Binder design against Mini-ribonuclease 3

The target was Mini-ribonuclease 3 from Bacillota, with this sequence: MCTENKNAVENSAECGTVPGNPADPQPYLASKFELSHQDLKMYSPLTLAYIGDAAFEIVVRTVLVRRANRQVNKLHRMAASLVSAEHQSKMVAVLEPYFTEEEAHVYKRGRNAKAATKAKNASITDYRRATGLEAVMGYLYLKGDYHRMVDLVELALERV

The starting design was a 64-residue minibinder: SEEERRRREERTVDEYFDRAADLLEAGGKGEEARRRLLAAMRRFAPVATPQMRILVNIYIIALS

Predicted complex (target, then binder):
Amino acid sequence: MCTENKNAVENSAECGTVPGNPADPQPYLASKFELSHQDLKMYSPLTLAYIGDAAFEIVVRTVLVRRANRQVNKLHRMAASLVSAEHQSKMVAVLEPYFTEEEAHVYKRGRNAKAATKAKNASITDYRRATGLEAVMGYLYLKGDYHRMVDLVELALERV
Amino acid sequence: SEEERRRREERTVDEYFDRAADLLEAGGKGEEARRRLLAAMRRFAPVATPQMRILVNIYIIALS
Repeated sequence: MCTENKNAVENSAECGTVPGNPADPQPYLASKFELSHQDLKMYSPLTLAYIGDAAFEIVVRTVLVRRANRQVNKLHRMAASLVSAEHQSKMVAVLEPYFTEEEAHVYKRGRNAKAATKAKNASITDYRRATGLEAVMGYLYLKGDYHRMVDLVELALERV
Repeated sequence: SEEERRRREERTVDEYFDRAADLLEAGGKGEEARRRLLAAMRRFAPVATPQMRILVNIYIIALS
């Protein structure tokens, strides 16, 4: 059947209700904590951005830890700068032309979502663009499209 | 050799990390040092190996 070894990009859509990739942590989380399945379209863009914030940060932290094994204080300072709304807004400028139609739709939902404004920390424009990017990251993460999620981060970091 | 060139490249990138982290800790002080480091990194990144370029770009983003 669709026993899995790889090709994670295709698994969730191709086989319908077949088991997912055993290396994917989300089915195990769902089993362990008895979580219900939820259609991704049912999540608000702010919910997507909420989990996307963590997903984006885990990618950044993984790169820093695996390449620059330094004192945790220095790693923290570097990661904190990268996950700021200002820097995420700059990354969006690079990524926006490369979004798929689906990703662009999610981005716009997150960018236009009403949330408590954090104008003191960044411009309203930067904050909204950052929220849009995080919504895309959260969407890709919940979809299990980890390869695309990482590719977008890599593209932004290469081109900025 | 190729390996020596890669080691020198990695040392340079490690130095950039340390300088960038120090400037971030300074909280905006050292604007001239920040500008000089950014200029150096921007000259270095295009000629670096792909893996080192990504790291240097992370540091550029963090300081910008």

All structures and binding outcomes described here are computational predictions, and none has been measured.

The first step made the change L24I in helix 1 of the binder, where leucine lay against the target's R77, M78 and S81. In the L24I variant, the binder's predicted hold on the target was about unchanged. Isoleucine reached only M78, which suggests that the other two contacts contributed little. The starting design remained the reference.

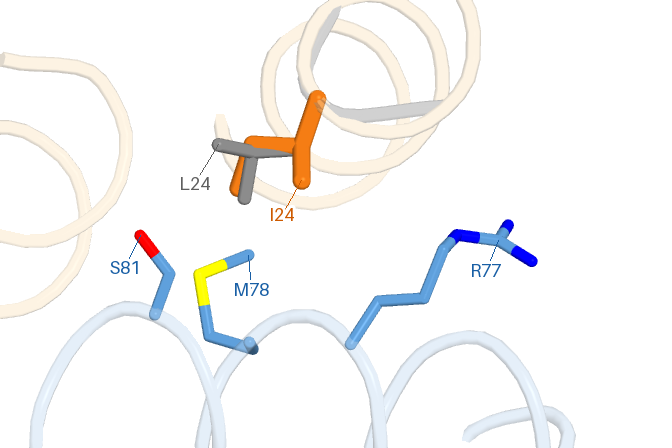
L24I beside the target's R77, M78 and S81, with the old side chain in gray, the new one in orange and the target residues in blue. Here and below, any dashes link polar atoms that lie close in one sampled model; only those that persist from model to model count as bonds in the text.

Step 2 was D14S+A62F. The binder's D14 formed a salt bridge with the target's R70, while A62, in helix 3, only grazed the target's M78, S81, L82 and H87. After D14S+A62F, the predicted affinity was lower. The complex could not be modelled reliably, so lost charge pairing and crowding by the new ring both remained possible causes. Neither change was kept.

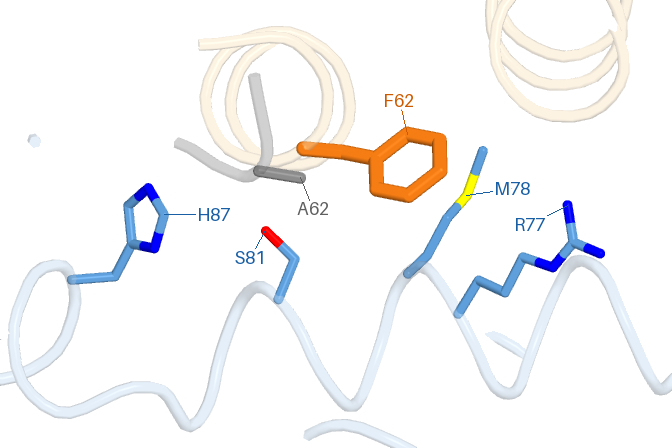
A62F with the target's R77, M78, S81 and H87.

Step 3, F17I, replaced a helix 1 ring that sat among the target's A68, R70, K74, L75 and M78. The modelled interaction lost strength against the reference. No trustworthy placement of the binder emerged, but a smaller, branched side chain probably could not span the same broad patch. Phenylalanine stayed.

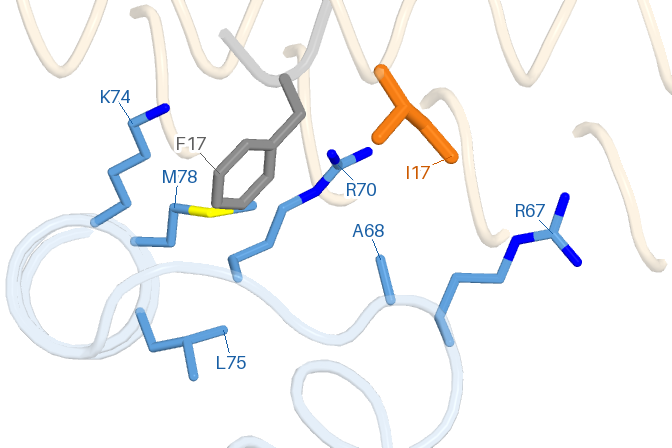
F17I with the target's R67, A68, R70, K74, L75 and M78.

Step 4 assessed L55I, at a helix 3 position resting against the target's R67. The computed verdict was a large gain. Isoleucine still rested on R67, and the binder's N57 lost a hydrogen bond to the backbone of the target's E158, so the contacts did not explain the result. Branching closer to the backbone may simply have fitted this surface better. The L55I variant became the reference.

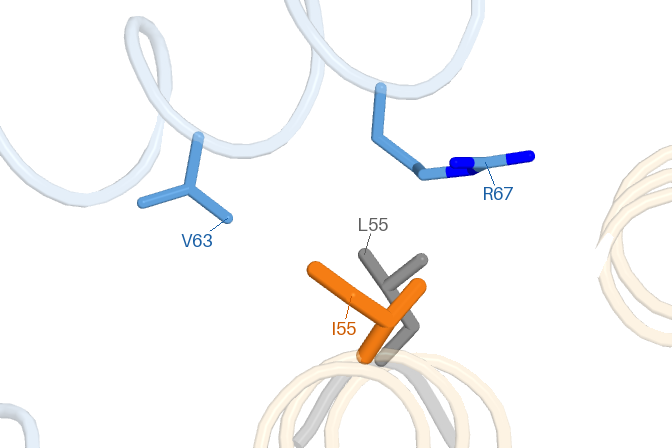
L55I with the target's V63 and R67.

Step 5 was A21L+I58M. The binder's A21, in helix 1, touched the target's K74, and its I58, in helix 3, met a hydrophobic cluster formed by the target's V63, L82 and L157. The modelled interface was plausibly much less stable. Leucine kept the K74 contact, and methionine added the target's L64 to the cluster. New hydrogen bonds appeared elsewhere, but the binder's F17 came away from the target's A68, K74 and L75, which may have outweighed them. The pair was dropped.

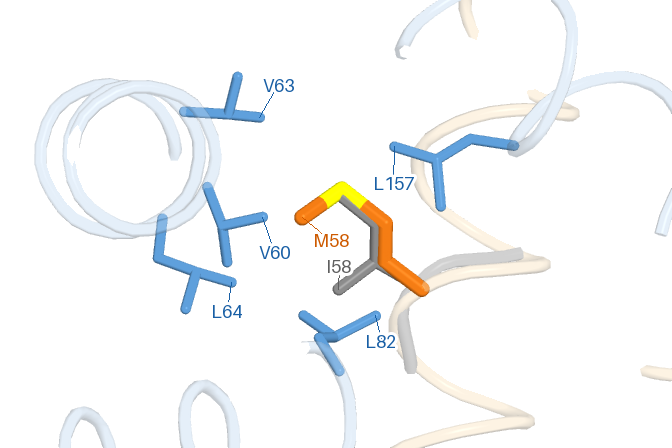
I58M with the target's V60, V63, L64, L82 and L157.

Step 6 made A21L alone, again enlarging the alanine beside the target's K74. In this variant, the binder's predicted hold was weaker. Leucine still touched K74, and the binder's D14 and Y59 gained polar contacts with the target's R70, yet its F17 lost the same partners as in step 5. Bulk one helical turn from F17 therefore seemed enough to unseat the ring. Alanine stayed.

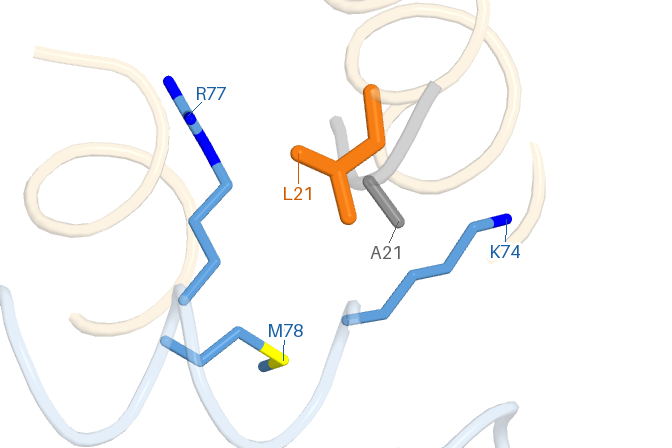
A21L with the target's K74, R77 and M78.

Step 7 was I54L+I58M, both in helix 3. The first isoleucine lay against the target's E154, L157 and E158, and the second against its V63, L82 and L157. After I54L+I58M, the predicted affinity was higher. Leucine kept E154 and E158, while methionine kept its predecessor's partners and reached the target's L64. In helix 1, the binder's D18 gained packing against the target's R70 and a salt bridge with K74, and the binder's A20 met the target's M78. Flexible methionine may have filled the hydrophobic cluster more fully, but it had shown no benefit alongside A21L, so the credit belonged to the pair. Both changes joined L55I in the reference.

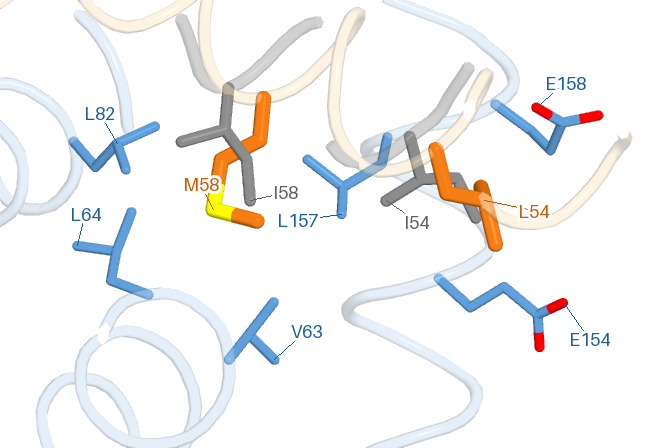
I54L+I58M with the target's V63, L64, L82, E154, L157 and E158.

Step 8, L54V, shortened the leucine lying along the target's E154 and E158. The modelled interaction lost strength against the reference. Valine touched the target's E154 and L157 but missed E158. The binder's D18 also lost its bridge to the target's K74, and the binder's I61 lost touch with the target's M91. Leucine's reach probably helped seat both helices, and it was retained.

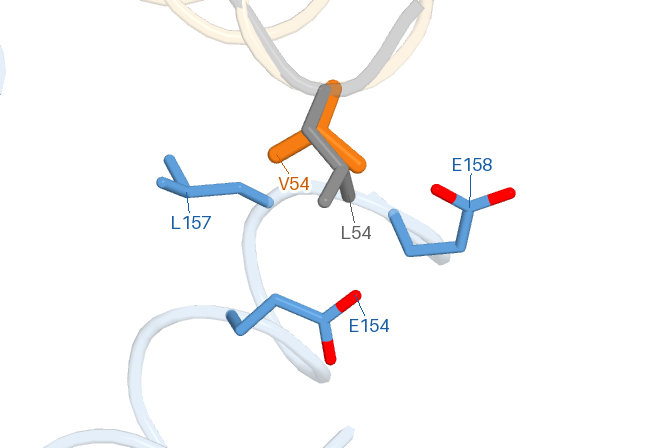
L54V with the target's E154, L157 and E158.

Step 9 assessed A20E+Y59V, changing residues in helices 1 and 3 that both leaned on the target's M78. The computed verdict was a large loss. The model was too uncertain to show the new contacts. A charge beside a nonpolar methionine could have been costly, as could removal of the aromatic ring, and this step could not separate the two. Both were discarded.

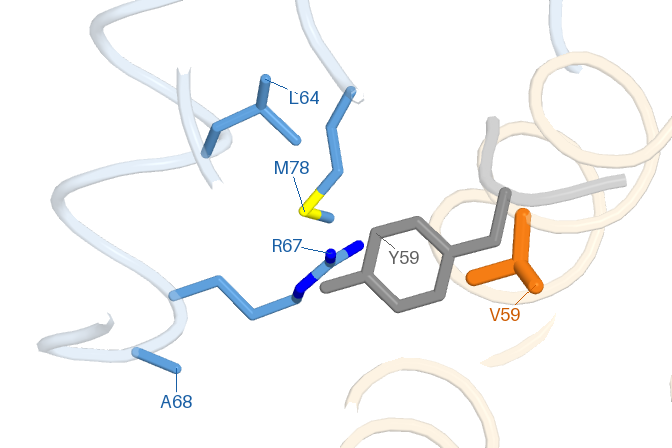
Y59V with the target's L64, R67, A68 and M78.

Step 10 repeated L24I in the current reference, where leucine touched the target's R77 and M78. The modelled interface was plausibly about as stable as before. Isoleucine again kept only M78, while R77 found a backbone hydrogen bond with the binder's A21 and a salt bridge with its D22. Those may have compensated, and the position appeared to accept either isomer. The reference kept leucine.

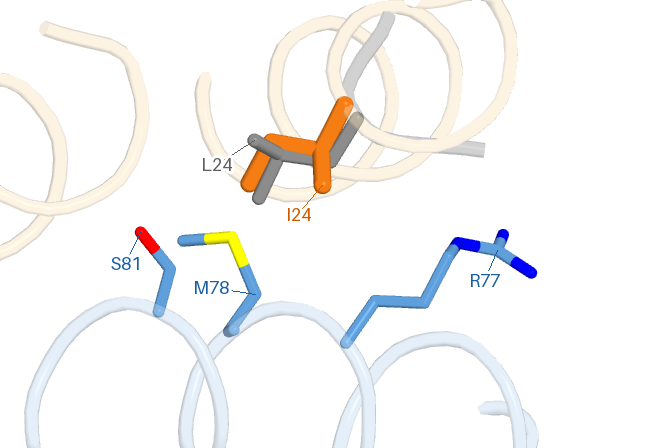
L24I with the target's R77, M78 and S81.

Step 11 was D14L+F17H. In this reference the binder's D14 formed a salt bridge with the target's R67, and the F17 ring covered the target's A68, R70, K74, L75 and M78. In the D14L+F17H variant, the predicted hold was much weaker. Leucine traded the bridge for contact with A68 and R70, histidine missed K74 and L75, and the binder's D18 lost its bridge to K74. A smaller, more polar ring and a missing negative charge could each have contributed. Neither was carried forward.

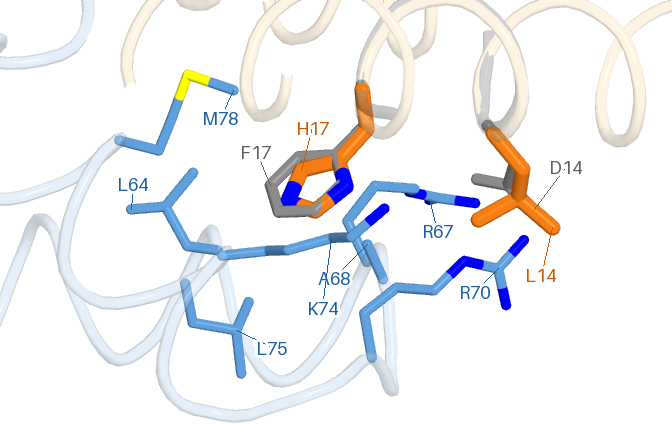
D14L+F17H with the target's L64, R67, A68, R70, K74, L75 and M78.

Step 12, D18L+E25Q, replaced two acids in helix 1. The aspartate bridged the target's R70 and K74, and the glutamate lay against the target's R77. After D18L+E25Q, the expected affinity was much lower. Leucine still touched R70 and K74, and glutamine even added a hydrogen bond to R77, but the salt bridges were gone. This basic face of the target probably needed opposing charge as well as contact. Both acids stayed.

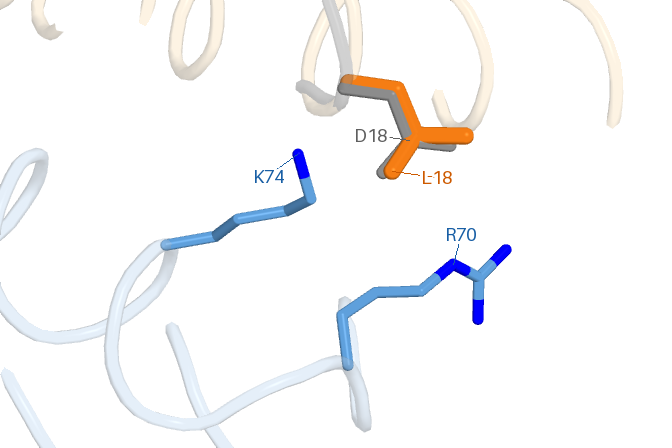
D18L with the target's R70 and K74.

Step 13 was E10D+L54F. The binder's E10, in helix 1, lay along the target's R67 and formed a salt bridge with it, while the binder's L54 met the target's E154 and E158. The modelled interaction lost a great deal of strength against the reference. Aspartate kept the bridge and exchanged packing for a backbone hydrogen bond. Phenylalanine touched the target's V63, E154 and L157, leaving E158. Despite some new contacts in helix 1, the binder's F17, D18 and A20 lost packing against the target's A68, R70 and M78, respectively. The bulky ring or the shorter acid may have shifted the binder, and the pair was dropped.

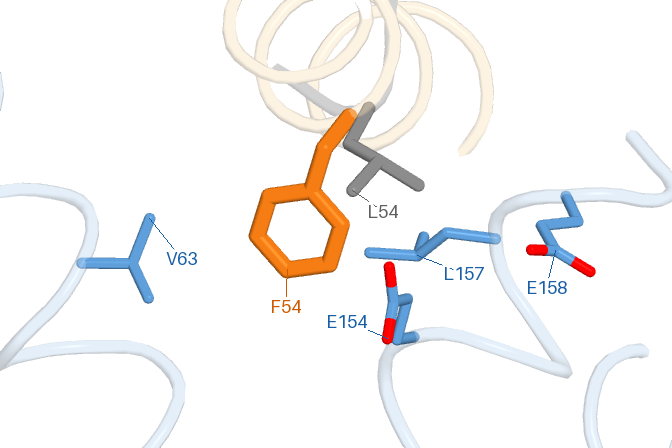
L54F with the target's V63, E154, L157 and E158.

Step 14 assessed Y59V alone, replacing the tyrosine that rested on the target's M78. The computed verdict was a large loss. Valine still touched M78, but the binder's F17 moved from the target's A68 and L75 toward L64, and the binder's D18 stopped packing against the target's R70. Tyrosine's bulk seemed to hold helix 1 in position against the target, so the residue likely did more than its direct contact suggested. It was retained.

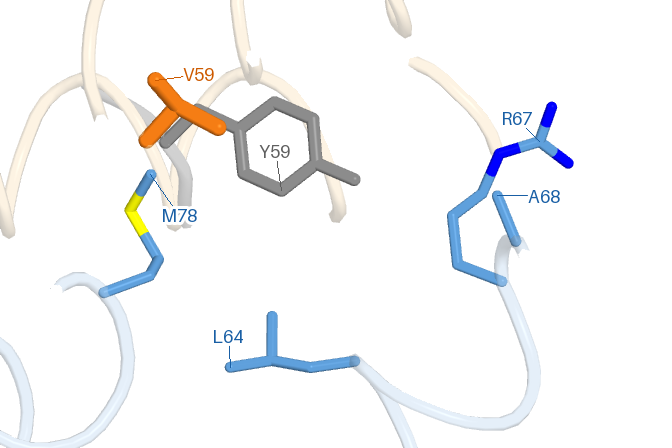
Y59V with the target's L64, R67, A68 and M78.

Step 15, Y59A, put a methyl group in place of the same ring beside the target's M78. The modelled interface was plausibly much less stable. Alanine scarcely reached M78, and the binder's F17 and D18 shifted their contacts just as they had with valine. The same response to two smaller residues strengthened the case for a large side chain here, and tyrosine again stayed.

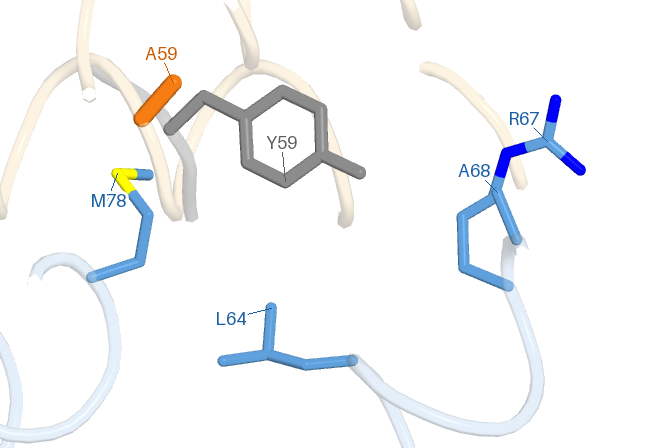
Y59A with the target's L64, R67, A68 and M78.

Step 16 was D14E+A62N. The binder's D14 paired with the target's R67. Its A62 now sat against the target's M78 and L82, with a backbone hydrogen bond to the target's S81. In the D14E+A62N variant, the predicted hold was much weaker. No dependable arrangement of the complex was found. The longer acid may have spoiled the geometry of the bridge, or asparagine may have been too large and polar for its site. Neither was kept.

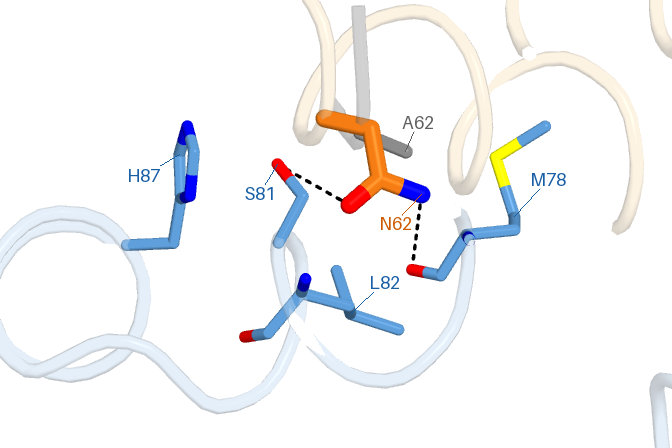
A62N with the target's M78, S81, L82 and H87.

Step 17, D18A+R53M, changed a charged residue in each contacting helix. The aspartate bridged the target's R70 and K74, and the arginine, in helix 3, bridged the target's E158. After D18A+R53M, the predicted affinity was much lower. The binder could not be placed with any certainty. Neither replacement can form a salt bridge, which made lost charge pairing a likely cause, although the share of each was unknown. The reference stood.

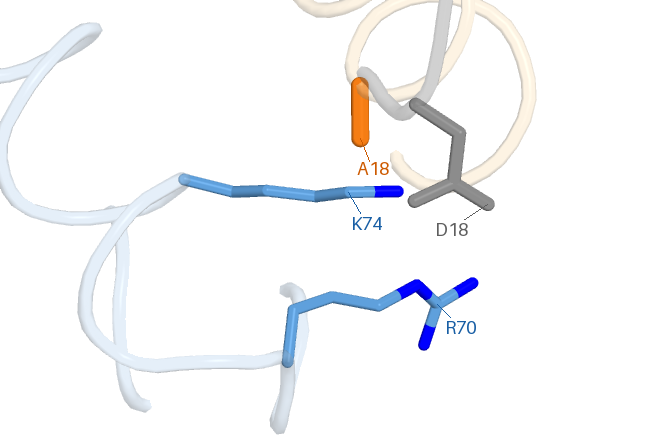
D18A, laid onto the earlier design's pose, with the target's R70 and K74.

Step 18 was D18S+D22L, at two aspartates a turn apart in helix 1. Both bridged the target's K74, and D18 also engaged the target's R70. The modelled interaction lost a great deal of strength against the reference. Neither new residue made a lasting contact with the target, and the binder's A20 and A21 came away from the target's M78. The acids had probably helped draw this stretch of helix onto the surface, and both were retained.

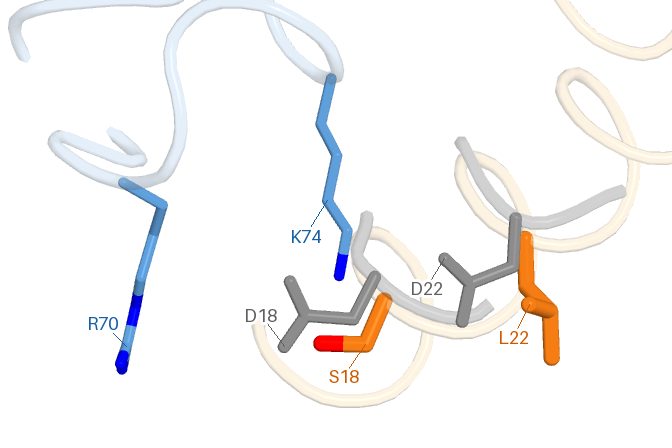
D18S+D22L with the target's R70 and K74.

The best design overall carried I54L+L55I+I58M. It had a confidently modelled interface and was predicted to bind far better than the start. Its sequence was: SEEERRRREERTVDEYFDRAADLLEAGGKGEEARRRLLAAMRRFAPVATPQMRLIVNMYIIALS

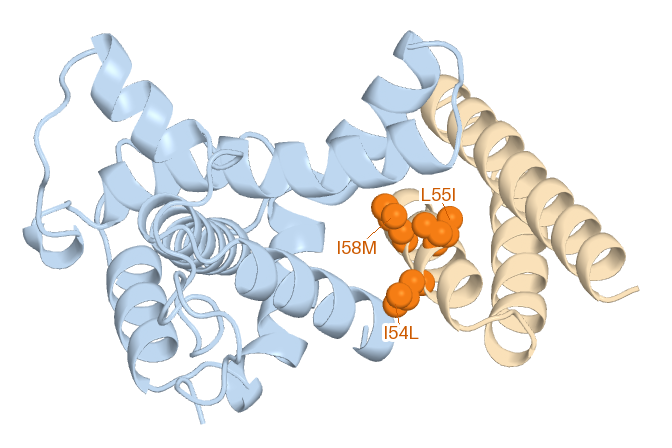
The whole final complex, with the target in pale blue, the binder in pale orange and the side chains changed by I54L+L55I+I58M as orange spheres.

The predictions favored a binder with two large aromatic side chains around the target's M78. The binder's F17 covered the broad patch from the target's A68 to M78, and its Y59 appeared to keep that ring seated. Smaller replacements at either position fared worse. Nearby, the binder's position 21 did better with alanine than with leucine. Alanine was also the safer choice at positions 20 and 62, although those were changed only in pairs. Position 24 accepted leucine or isoleucine.

In helix 3, the predicted gains came from modest changes in hydrophobic shape. The models favored isoleucine at 55 against the target's R67, and leucine at 54 together with methionine at 58, which reached into the target's V63, L64, L82 and L157. At 54, valine fared worse, as did phenylalanine when paired with E10D. The binder's M52, N57 and I61 also contacted the target but were never varied.

Around this core, the predictions favored complementary charge: acids at binder positions 10, 14, 18 and 22 facing the target's R67, R70 and K74, and arginine at 53 facing the target's E158. That evidence came from paired changes, but every variant lacking the binder's D18 was predicted to bind far more weakly. The models argued against neutralizing this acidic face, shrinking the aromatic residues and adding bulk beside the binder's F17, even where such changes brought new contacts elsewhere.